# An antibody Fv against the helical face of RaiA

The binder covers two helical stretches and an adjoining loop of the ribosome-associated translation inhibitor RaiA from Sphingobacteriales bacterium UPWRP_1. This surface is rich in lysine and arginine, with acidic and hydrophobic side chains among them.

Target sequence: MKITIQSVQFTAAQPLLDFVERKVSKLGLYFDRITDAEVYLTLDNKSSHIKDKVAKIKLNLPGEQMIATETNKVFEEAVDAAVESLKKQIERYKDKIRQQ

Starting design: VH: QVQLVQSGAEVKKPGASVKVSCKASGYAFTFFRISWVRQAPGQGLEWMGVISSSGNTLYAQKLQGRVTMTTDTSTSTAYMELRSLRSDDTAVYYCARLFMGGMDVWGQGTTVTVSS VL: DIQMTQSPSSLSASVGDRVTITCRASEDIEKDLSWYQQKPGKAPKLLIYAASKLHTGVPSRFSGSGSGTDFTLTISSLQPEDFATYYCQQDEIGFTFGQGTKLEIK

Predicted structure:
């Protein structure tokens, strides 16, 4: 699975990029039809909240997408939450088709 | 109903090869990977490898070089071939469908006996 | 390779007992762990996946917990049909199994 990571208005350190790649690549183990993933790491400057790190993850499949967006005080937590959301989306989708 | 139906029992001599089939029915075959697991008499479960419907494989390190897994999407069938058989390859061989890391549907098992 | 070690290797218990079986991974596997039940001459059956998620049709007396390296399968009130061998399996790297825990009637 090809993974593209874009950090917006900041430079992501290599440990963060490695973390994202490791976490996102595992989603391919649950769903063969994923062709690639696009990861967007952004800062939410409009909020005075301490949770201003945004992770948006898009999984591209033939003819469709699965998307999760999560916000936290650190990017790693936001990425973890987004990956968990996508695992739940994958599970719901596959649960429907495994019983048919 | 969801089923995995495996080919019948085999008796082989050391040095031969065996190819076990696993026919899936009742679900969208191309959406799930198939894992192969074996169990020697009186022993625990041993993972052998996994294959996707597109042919991507990962093999257990112990079996690397002796095992080949394939699929035929037109017949919804997975295959496992084990070469250079030894007596300690005597086992029941299972195929299983993967769901979120767990093996949620299992074939009935194929007994392979390797004896001189 | 990730090694999975189950404890105990065998266990005797009576109907109605609370039973706990543990599984230890050699590396952090997060929640990537499944539990199986196997009876003699039968294929294994999935009980729990993702450490704690009960598979469809599995009785609620079965539960799973843990994360990281230490995991537990609990049967809250043992039934006659629960006498079997139990296996854990990780799915972080490959799909390796523990050596099994045989649960016998006392």
């Amino acid at each position: 699975m090809k993974i593209t990571i874009q950090s917006v208005q900041f430079t992501a350190a290599q440990p963060l990029l490695d973390f994202v790649e490791r976490k996102v690549s595992k989603l391919g183990l649950y769903f063969d039809r994923i062709t690639d993933a696009e990861v967007y790491l952004t800062l939410d400057n409009k909020s005075s909240h301490i949770k201003d790190k945004v992770a948006k993850i898009k999984l591209n499949l033939p003819g469709e997408q699965m998307i999760a967006t999560e916000t936290n005080k650190v990017f790693e937590e936001a990425v973890d939450a987004a990956v968990e959301s996508l695992k739940k989306q994958i599970e719901r989708y596959k649960d429907k088709i495994r019983q048919q | 109903q969801v089923q995995l139906v495996q080919s019948g029992a085999e008796v082989k001599k050391p040095g031969a090869s065996v190819k076990v089939s696993c026919k899936a029915s009742g679900y969208a075959f191309t959406f799930f990977r198939i894992s192969w697991v074996r169990q020697a008499p009186g022993q625990g479960l041993e993972w052998m490898g996994v294959i996707s419907s597109s042919g991507n494989t990962l093999y257990a390190q112990k079996l690397q070089g002796r095992v080949t897994m394939t699929t035929d999407t037109s017949t919804s069938t997975a295959y496992m071939e084990l070469r250079s058989l030894r007596s300690d390859d005597t086992a029941v061989y299972y195929c299983a469908r993967l769901f979120m890391g767990g093996m949620d549907v299992w074939g009935q098992g194929t007994t392979v006996t390797v004896s001189s | 390779d990730i090694q999975m070690t189950q404890s105990p290797s065998s266990l005797s218990a009576s109907v109605g007992d609370r039973v706990t079986i543990t599984c230890r991974a050699s590396e952090d596997i997060e929640k990537d762990l499944s539990w199986y039940q196997q009876k003699p001459g039968k294929a294994p059956k999935l009980l729990i996946y993702a450490a704690s998620k009960l598979h469809t049709g599995v009785p609620s007396r079965f539960s799973g917990s843990g994360s990281g390296t230490d995991f537990t399968l609990t049967i809250s009130s043992l039934q006659p049909e629960d006498f079997a061998t139990y296996y854990c399996q990780q799915d972080e790297i490959g799909f390796t199994f523990g050596q099994g825990t045989k649960l016998e009637i006392k």

All structures and binding outcomes here are computed, and none comes from experiment. Numbering is sequential along each chain rather than by an antibody scheme. Binder residues carry VH or VL, and the rest belong to the target.

## The rim and the VL framework

The first variant changes VH Tyr27 to Asp and VL Glu92 to Asp. The tyrosine grazes Ile97, Arg98 and Gln100, and the glutamate forms a salt bridge with Lys26. The modelled interface deteriorates. VL Asp92 keeps the bridge, but VH Asp27 makes no lasting contact. Hydrogen bonds to Lys94 and Arg98 disappear elsewhere, as does the bridge from VL Glu30 to Lys26. Either mutation could be responsible.

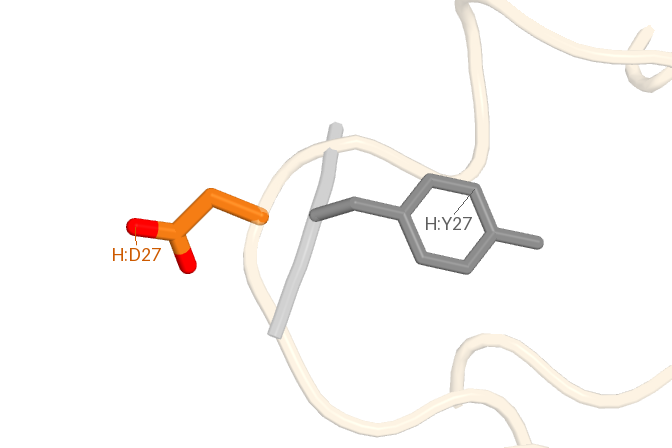
VH Tyr27 to Asp, with the old binder overlaid on the new pose, the old side chain gray and the new orange; target residues, blue in these close-ups, are too distant to appear. Dashes in these pictures mark polar contacts in a single prediction; only those that persist from model to model count as bonds in the text.

VL Tyr49, a framework residue that hydrogen-bonds to Glu91 and rests against it, changes to His. This variant's modelled interface deteriorates. Histidine retains the bond without the packing, suggesting that the larger ring contributes too.

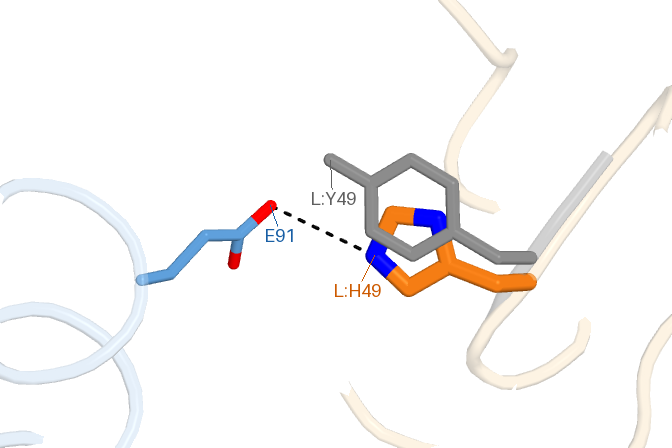
VL Tyr49 to His, beside Glu91.

## Around Tyr30 and the Asp32 loop

Next comes VH Ser52 to Asn, where the serine only brushes Asp32. The modelled interface deteriorates sharply, and no reliable binding pose emerges. So light a contact does not explain the loss.

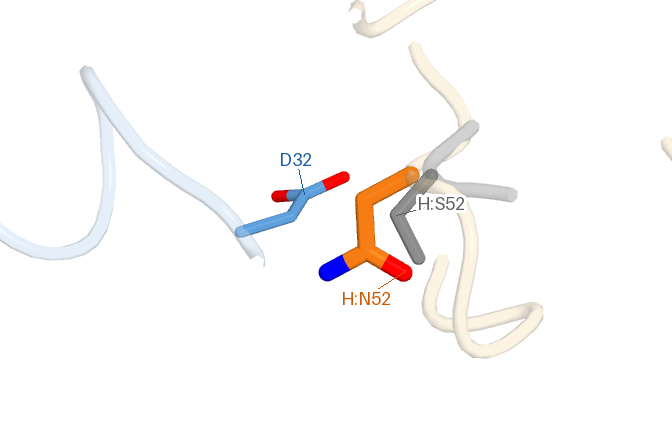
VH Ser52 to Asn near Asp32, overlaid on the earlier pose.

VH Gly101, in faint contact with Tyr30, changes to Phe. A large deterioration of the modelled interface follows. The ring packs against Tyr30, but hydrogen bonds to Lys94 and Arg98 vanish, and VL Glu30 ends up near the like charges of Asp80 and Glu84. Glycine may permit a loop shape or close approach that a side chain obstructs.

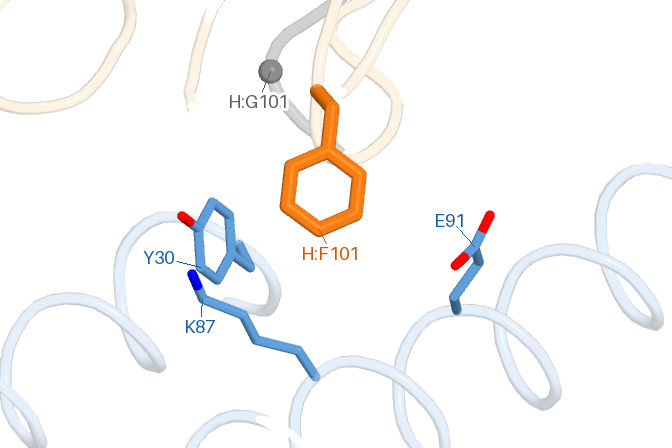
VH Gly101 to Phe, with Tyr30, Lys87 and Glu91.

## The Lys94–Arg98 helix and the Tyr30 patch

One variant combines VH Phe32 to Tyr, VH Arg97 to Leu, VH Gly101 to Asp and VL Tyr49 to Phe. VH Phe32 lies against Lys94, Ile97 and Arg98, while VH Arg97 packs against Arg98 and hydrogen-bonds to its backbone. The glycine skims Tyr30, and the tyrosine bonds to Glu91. The modelled interface deteriorates severely, leaving no dependable pose. Two hydrogen-bonding side chains go along with the glycine, so the cause cannot be isolated.

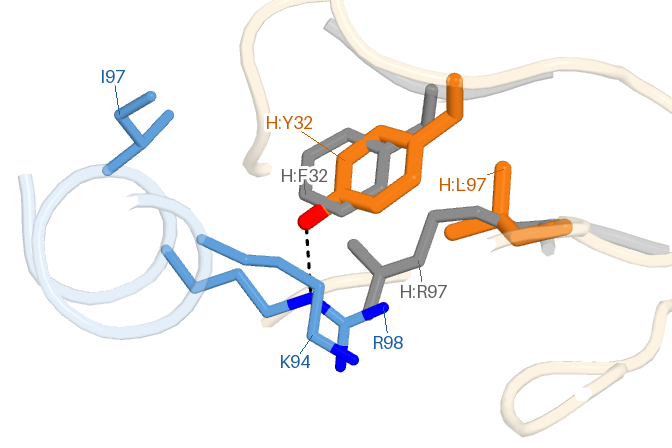
VH Phe32 to Tyr and VH Arg97 to Leu, with Lys94, Ile97 and Arg98.

VH Phe32 to Pro tests the ring against Lys94, Ile97 and Arg98 alone. The modelled interface deteriorates greatly, with no credible pose. Proline offers less packing surface and constrains the backbone, and either could matter.

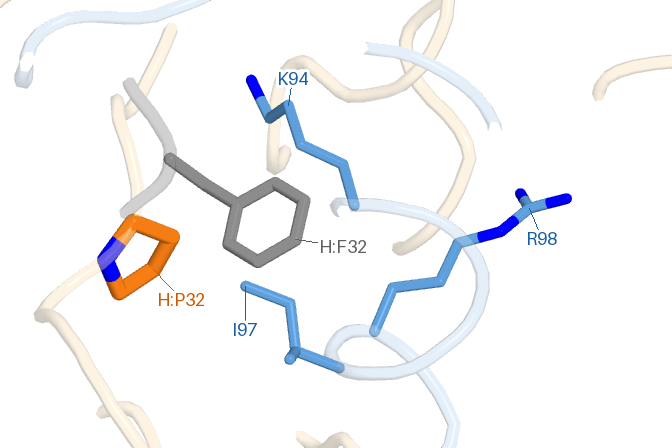
VH Phe32 to Pro near Lys94, Ile97 and Arg98, overlaid on the earlier pose.

VH Ser53 to Ala and VL Asp91 to His replace residues that lightly touch Asp32 and Tyr30, respectively. The modelled interface improves, and this pair becomes the running best. The alanine remains marginal, while VL His91 both hydrogen-bonds to Tyr30 and packs against it. A polar ring suits a tyrosine partner and is the likelier contributor, though it is not tested alone.

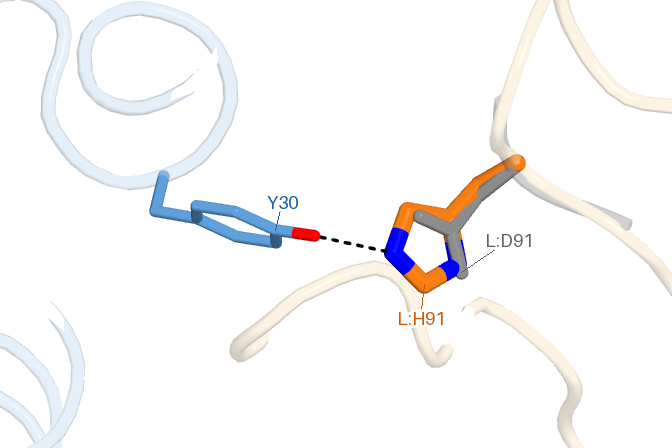
VL Asp91 to His, beside Tyr30.

VH Arg97 to Ser shortens the side chain that lies along Arg98 and bonds to its backbone. Here the modelled interface deteriorates markedly. Serine still hydrogen-bonds to Arg98, but the packing goes, as do the backbone bond to Lys94 and the bond from VL His91 to Tyr30. Arginine's reach and backbone bond apparently outweigh the repulsion between like charges.

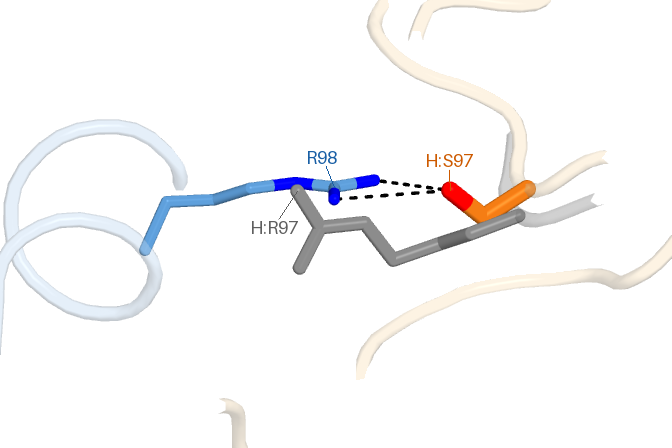
VH Arg97 to Ser, beside Arg98.

## The patch between Arg33 and Tyr93

The next variant makes VH Phe31 to Gly, VH Ala53 to Ser, VL His55 to Asp and VL His91 to Asp. The phenylalanine packs against the target's Phe31, Arg33, Tyr93 and Ile97, and its backbone bonds to Lys94. The alanine grazes Asp32, VL His55 bonds to Arg98, and VL His91 engages Tyr30.

The modelled interface holds about level, so the running best stands. Glycine keeps only the backbone bond and VL Asp91 scarcely reaches Tyr30, but VH Ser53 bonds to Asp32 and VL Asp55 forms a salt bridge with Arg98. Gains and losses may cancel.

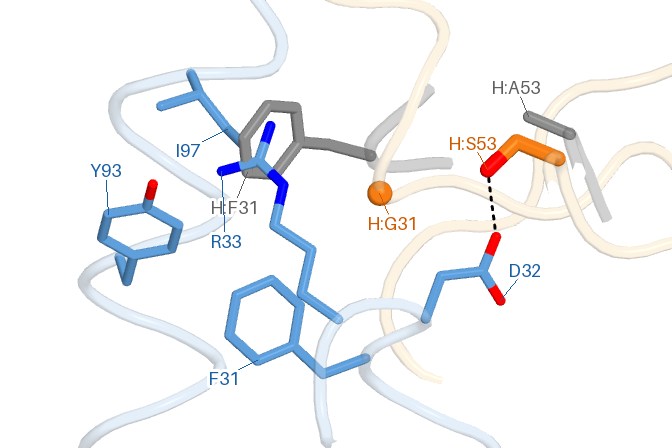
VH Phe31 to Gly and VH Ala53 to Ser, with the target's Phe31, Asp32, Arg33, Tyr93 and Ile97.

VH Phe31 to Glu changes that same ring, packed between Arg33 and Tyr93, by itself. The modelled interface improves, and the mutation joins the running best. Glutamate forms salt bridges with Arg33 and Lys94 and a hydrogen bond with Tyr93, while keeping the backbone bond and packing against Tyr93 and Ile97. It seems to exploit charges the ring left unpaired. Nearby, VH Arg33 moves its backbone hydrogen bond from Leu29 to Gly28 and gains a bridge to Asp32.

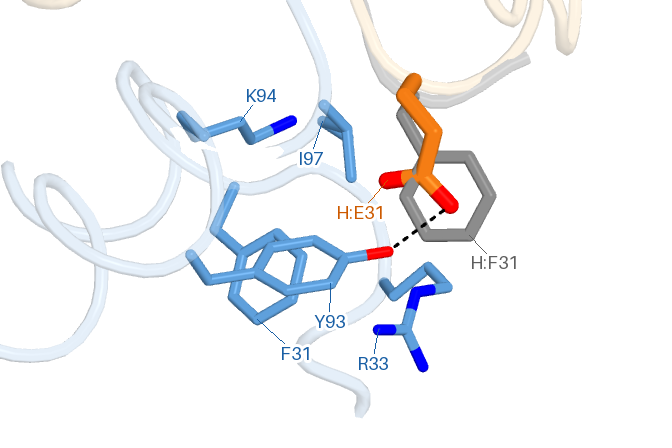
VH Phe31 to Glu, with the target's Phe31, Arg33, Tyr93, Lys94 and Ile97.

Another variant carries VH Gly26 to Ala, VH Tyr27 to Arg, VH Glu31 to Asn and VH Gly101 to Ala. The glycines graze Gln100 and Tyr30, respectively, the tyrosine skims Ile97, Arg98 and Gln100, and the glutamate bridges Arg33 and Lys94. The modelled interface deteriorates steeply, and no convincing pose is found. Losing the charge or either flexible glycine could contribute.

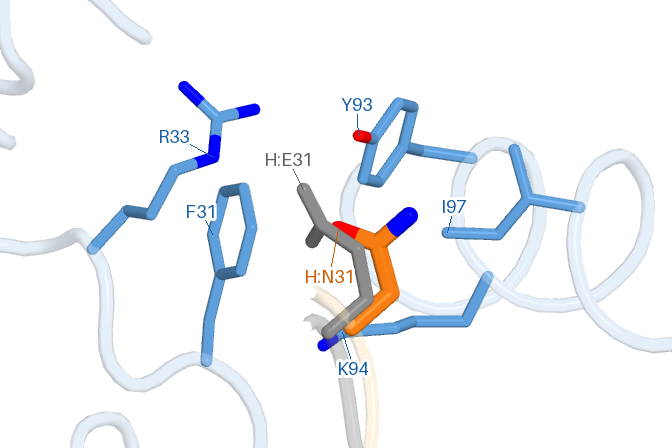
VH Glu31 to Asn near Arg33, Tyr93 and Lys94, overlaid on the earlier pose.

VH Glu31 to Tyr comes with VH Arg97 to Trp, VH Leu98 to Arg and VH Phe99 to Glu. The glutamate pairs with Arg33 and Lys94, the arginine holds Arg98, the leucine has no stable contact, and the phenylalanine covers Lys94, Asp95 and Arg98. The deterioration in the modelled interface is severe, again without a reliable pose. Three contact residues change together, so their effects cannot be separated.

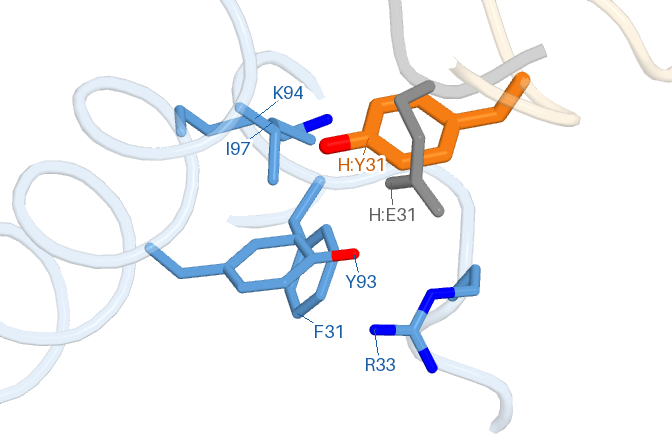
VH Glu31 to Tyr near Arg33, Tyr93 and Lys94, overlaid on the earlier pose.

## The VH CDR3 loop and its surroundings

VH Met100 to Leu is paired with VH Gly101 to Phe. Methionine nestles against Tyr30, Ile90 and Glu91, and glycine just reaches Tyr30. The modelled interface deteriorates heavily, and the pose becomes uncertain. The phenylalanine was already costly alone, so this says little about leucine.

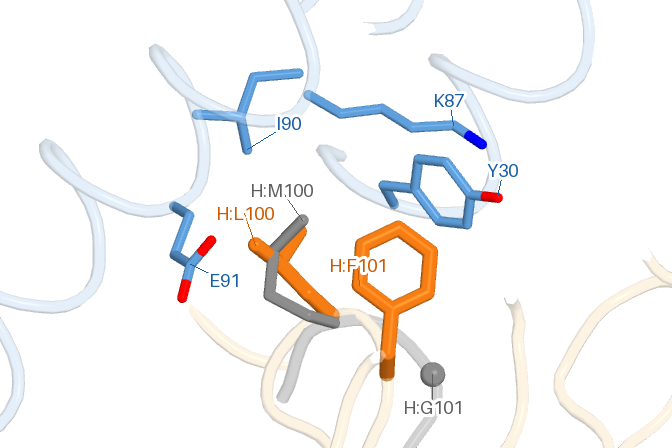
VH Met100 to Leu and VH Gly101 to Phe, with Tyr30, Lys87, Ile90 and Glu91.

VH Ala28 to Pro and VH Asn56 to Lys accompany VL His55 to Asp and VL Glu92 to Phe. Neither VH residue has a persistent contact, while the histidine bonds to Arg98 and the glutamate bridges to Lys26. With these four the modelled interface improves, and all enter the running best.

Proline packs against Ile97, lysine grazes Asp32, and aspartate forms a salt bridge with Arg98. VL Phe92 lies against Lys26 and bonds to it through its backbone. The added packing and charge pair may outweigh two lost bridges to Lys26 and lost packing on Leu29, but no single mutation can be credited.

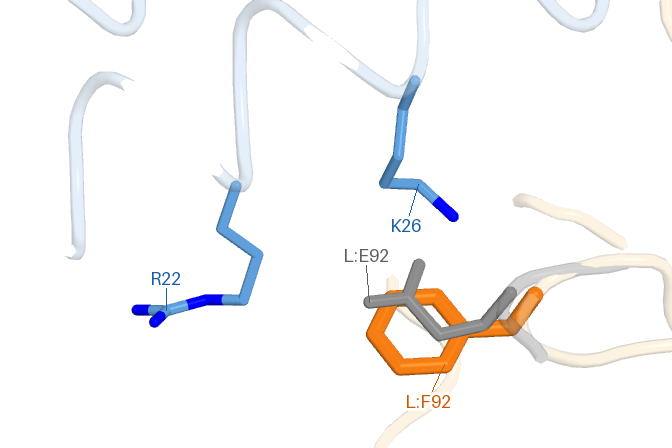
VL Glu92 to Phe, with Arg22 and Lys26.

VH Phe99, spread across Lys94, Asp95 and Arg98, changes to Leu. The modelled interface deteriorates substantially. Of those partners leucine keeps only Arg98, and VH Glu31 loses its bridge to Arg33. A broad ring probably spans this helix better than a branched side chain.

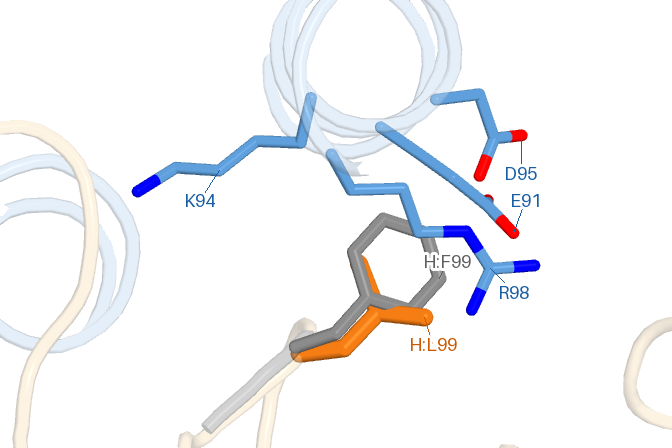
VH Phe99 to Leu, with Glu91, Lys94, Asp95 and Arg98.

VH Arg97 to Ile and VH Met100 to Ile are combined with VL Tyr49 to Asp and VL Asp55 to Trp. The arginine and aspartate hold Arg98, the tyrosine holds Glu91, and the methionine touches Tyr30, Lys87, Ile90 and Glu91. The modelled interface deteriorates by a wide margin. VH Ile100 still packs, now on Tyr30, Glu91 and Lys94, but VH Ile97 only brushes Arg98 and both VL positions lose steady contact. Loosening the hold on Arg98 and Glu91 together is a plausible cause.

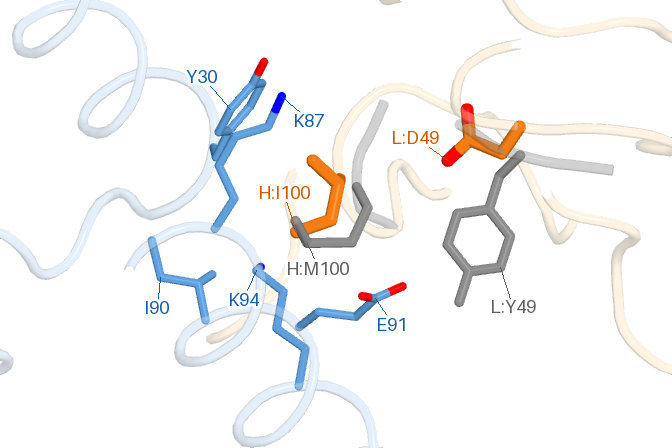
VH Met100 to Ile and VL Tyr49 to Asp, with Tyr30, Lys87, Ile90, Glu91 and Lys94.

VH Ser52 to Thr and VH Gly101 to Tyr enlarge residues that skim Asp32 and Tyr30, respectively. The modelled interface deteriorates strongly. Threonine packs against Asp32, while tyrosine covers Leu29 and Tyr30 and bonds to the Leu29 backbone. However, VL His91 loses Tyr30 and VH Glu31 loses its bridge to Lys94. The added bulk may displace more useful contacts.

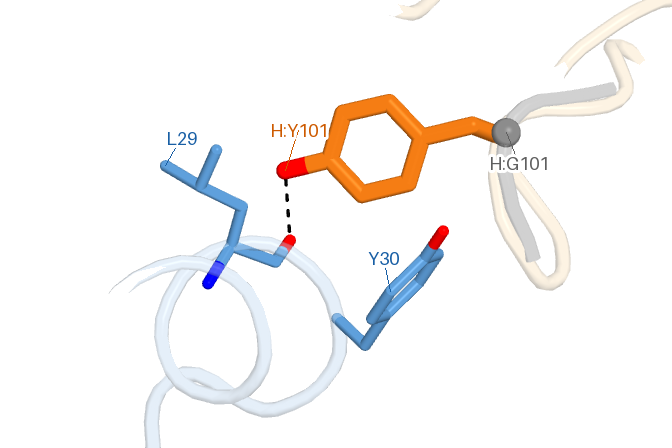
VH Gly101 to Tyr, with Leu29 and Tyr30.

## What this surface wants

The best design overall carries VH Pro28, VH Glu31, VH Ala53, VH Lys56, VL Asp55, VL His91 and VL Phe92. Its modelled interface improves greatly on the start, and its pose is predicted with confidence.

Final design: VH: QVQLVQSGAEVKKPGASVKVSCKASGYPFTEFRISWVRQAPGQGLEWMGVISASGKTLYAQKLQGRVTMTTDTSTSTAYMELRSLRSDDTAVYYCARLFMGGMDVWGQGTTVTVSS VL: DIQMTQSPSSLSASVGDRVTITCRASEDIEKDLSWYQQKPGKAPKLLIYAASKLDTGVPSRFSGSGSGTDFTLTISSLQPEDFATYYCQQHFIGFTFGQGTKLEIK

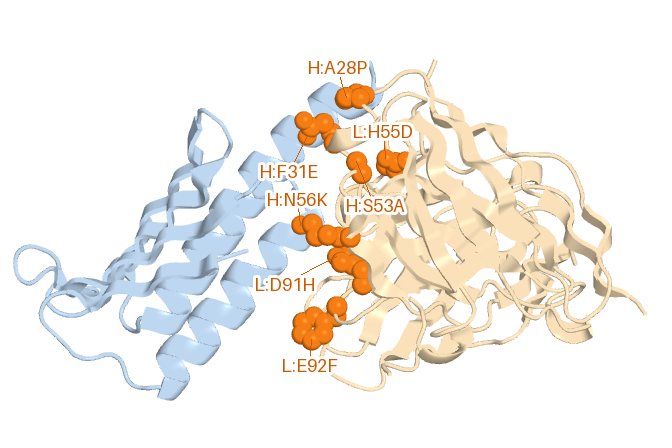
The final complex, with the target pale blue, the binder pale orange and the changed side chains as orange spheres.

The predictions favor broad packing along the Lys94–Arg98 helix, supplied by VH Phe32 and VH Phe99, with the long VH Arg97 reaching the Arg98 backbone. Acidic side chains meet the surrounding positive charges: VH Glu31 at Arg33 and Lys94, VL Asp55 and VH Asp104 at Arg98, VL Asp32 at Lys26, and VL Glu30 at Lys23. Of the acidic residues introduced, only VH Glu31 shows a predicted gain on its own.

Tyr30 is served by the polar ring of VL His91 and the flexible, hydrophobic VH Met100. Glu91 takes a ring and hydroxyl from VL Tyr49 and a positive charge from VL Lys53, while Asp32 pairs with VH Arg33.

The predictions argue against shrinking the side chains that grip the helix, and against enlarging VH Ser52 or VH Gly101. Every variant that replaces either small residue fares far worse, although most also carry other mutations. A residue with little target contact does not necessarily have room to grow.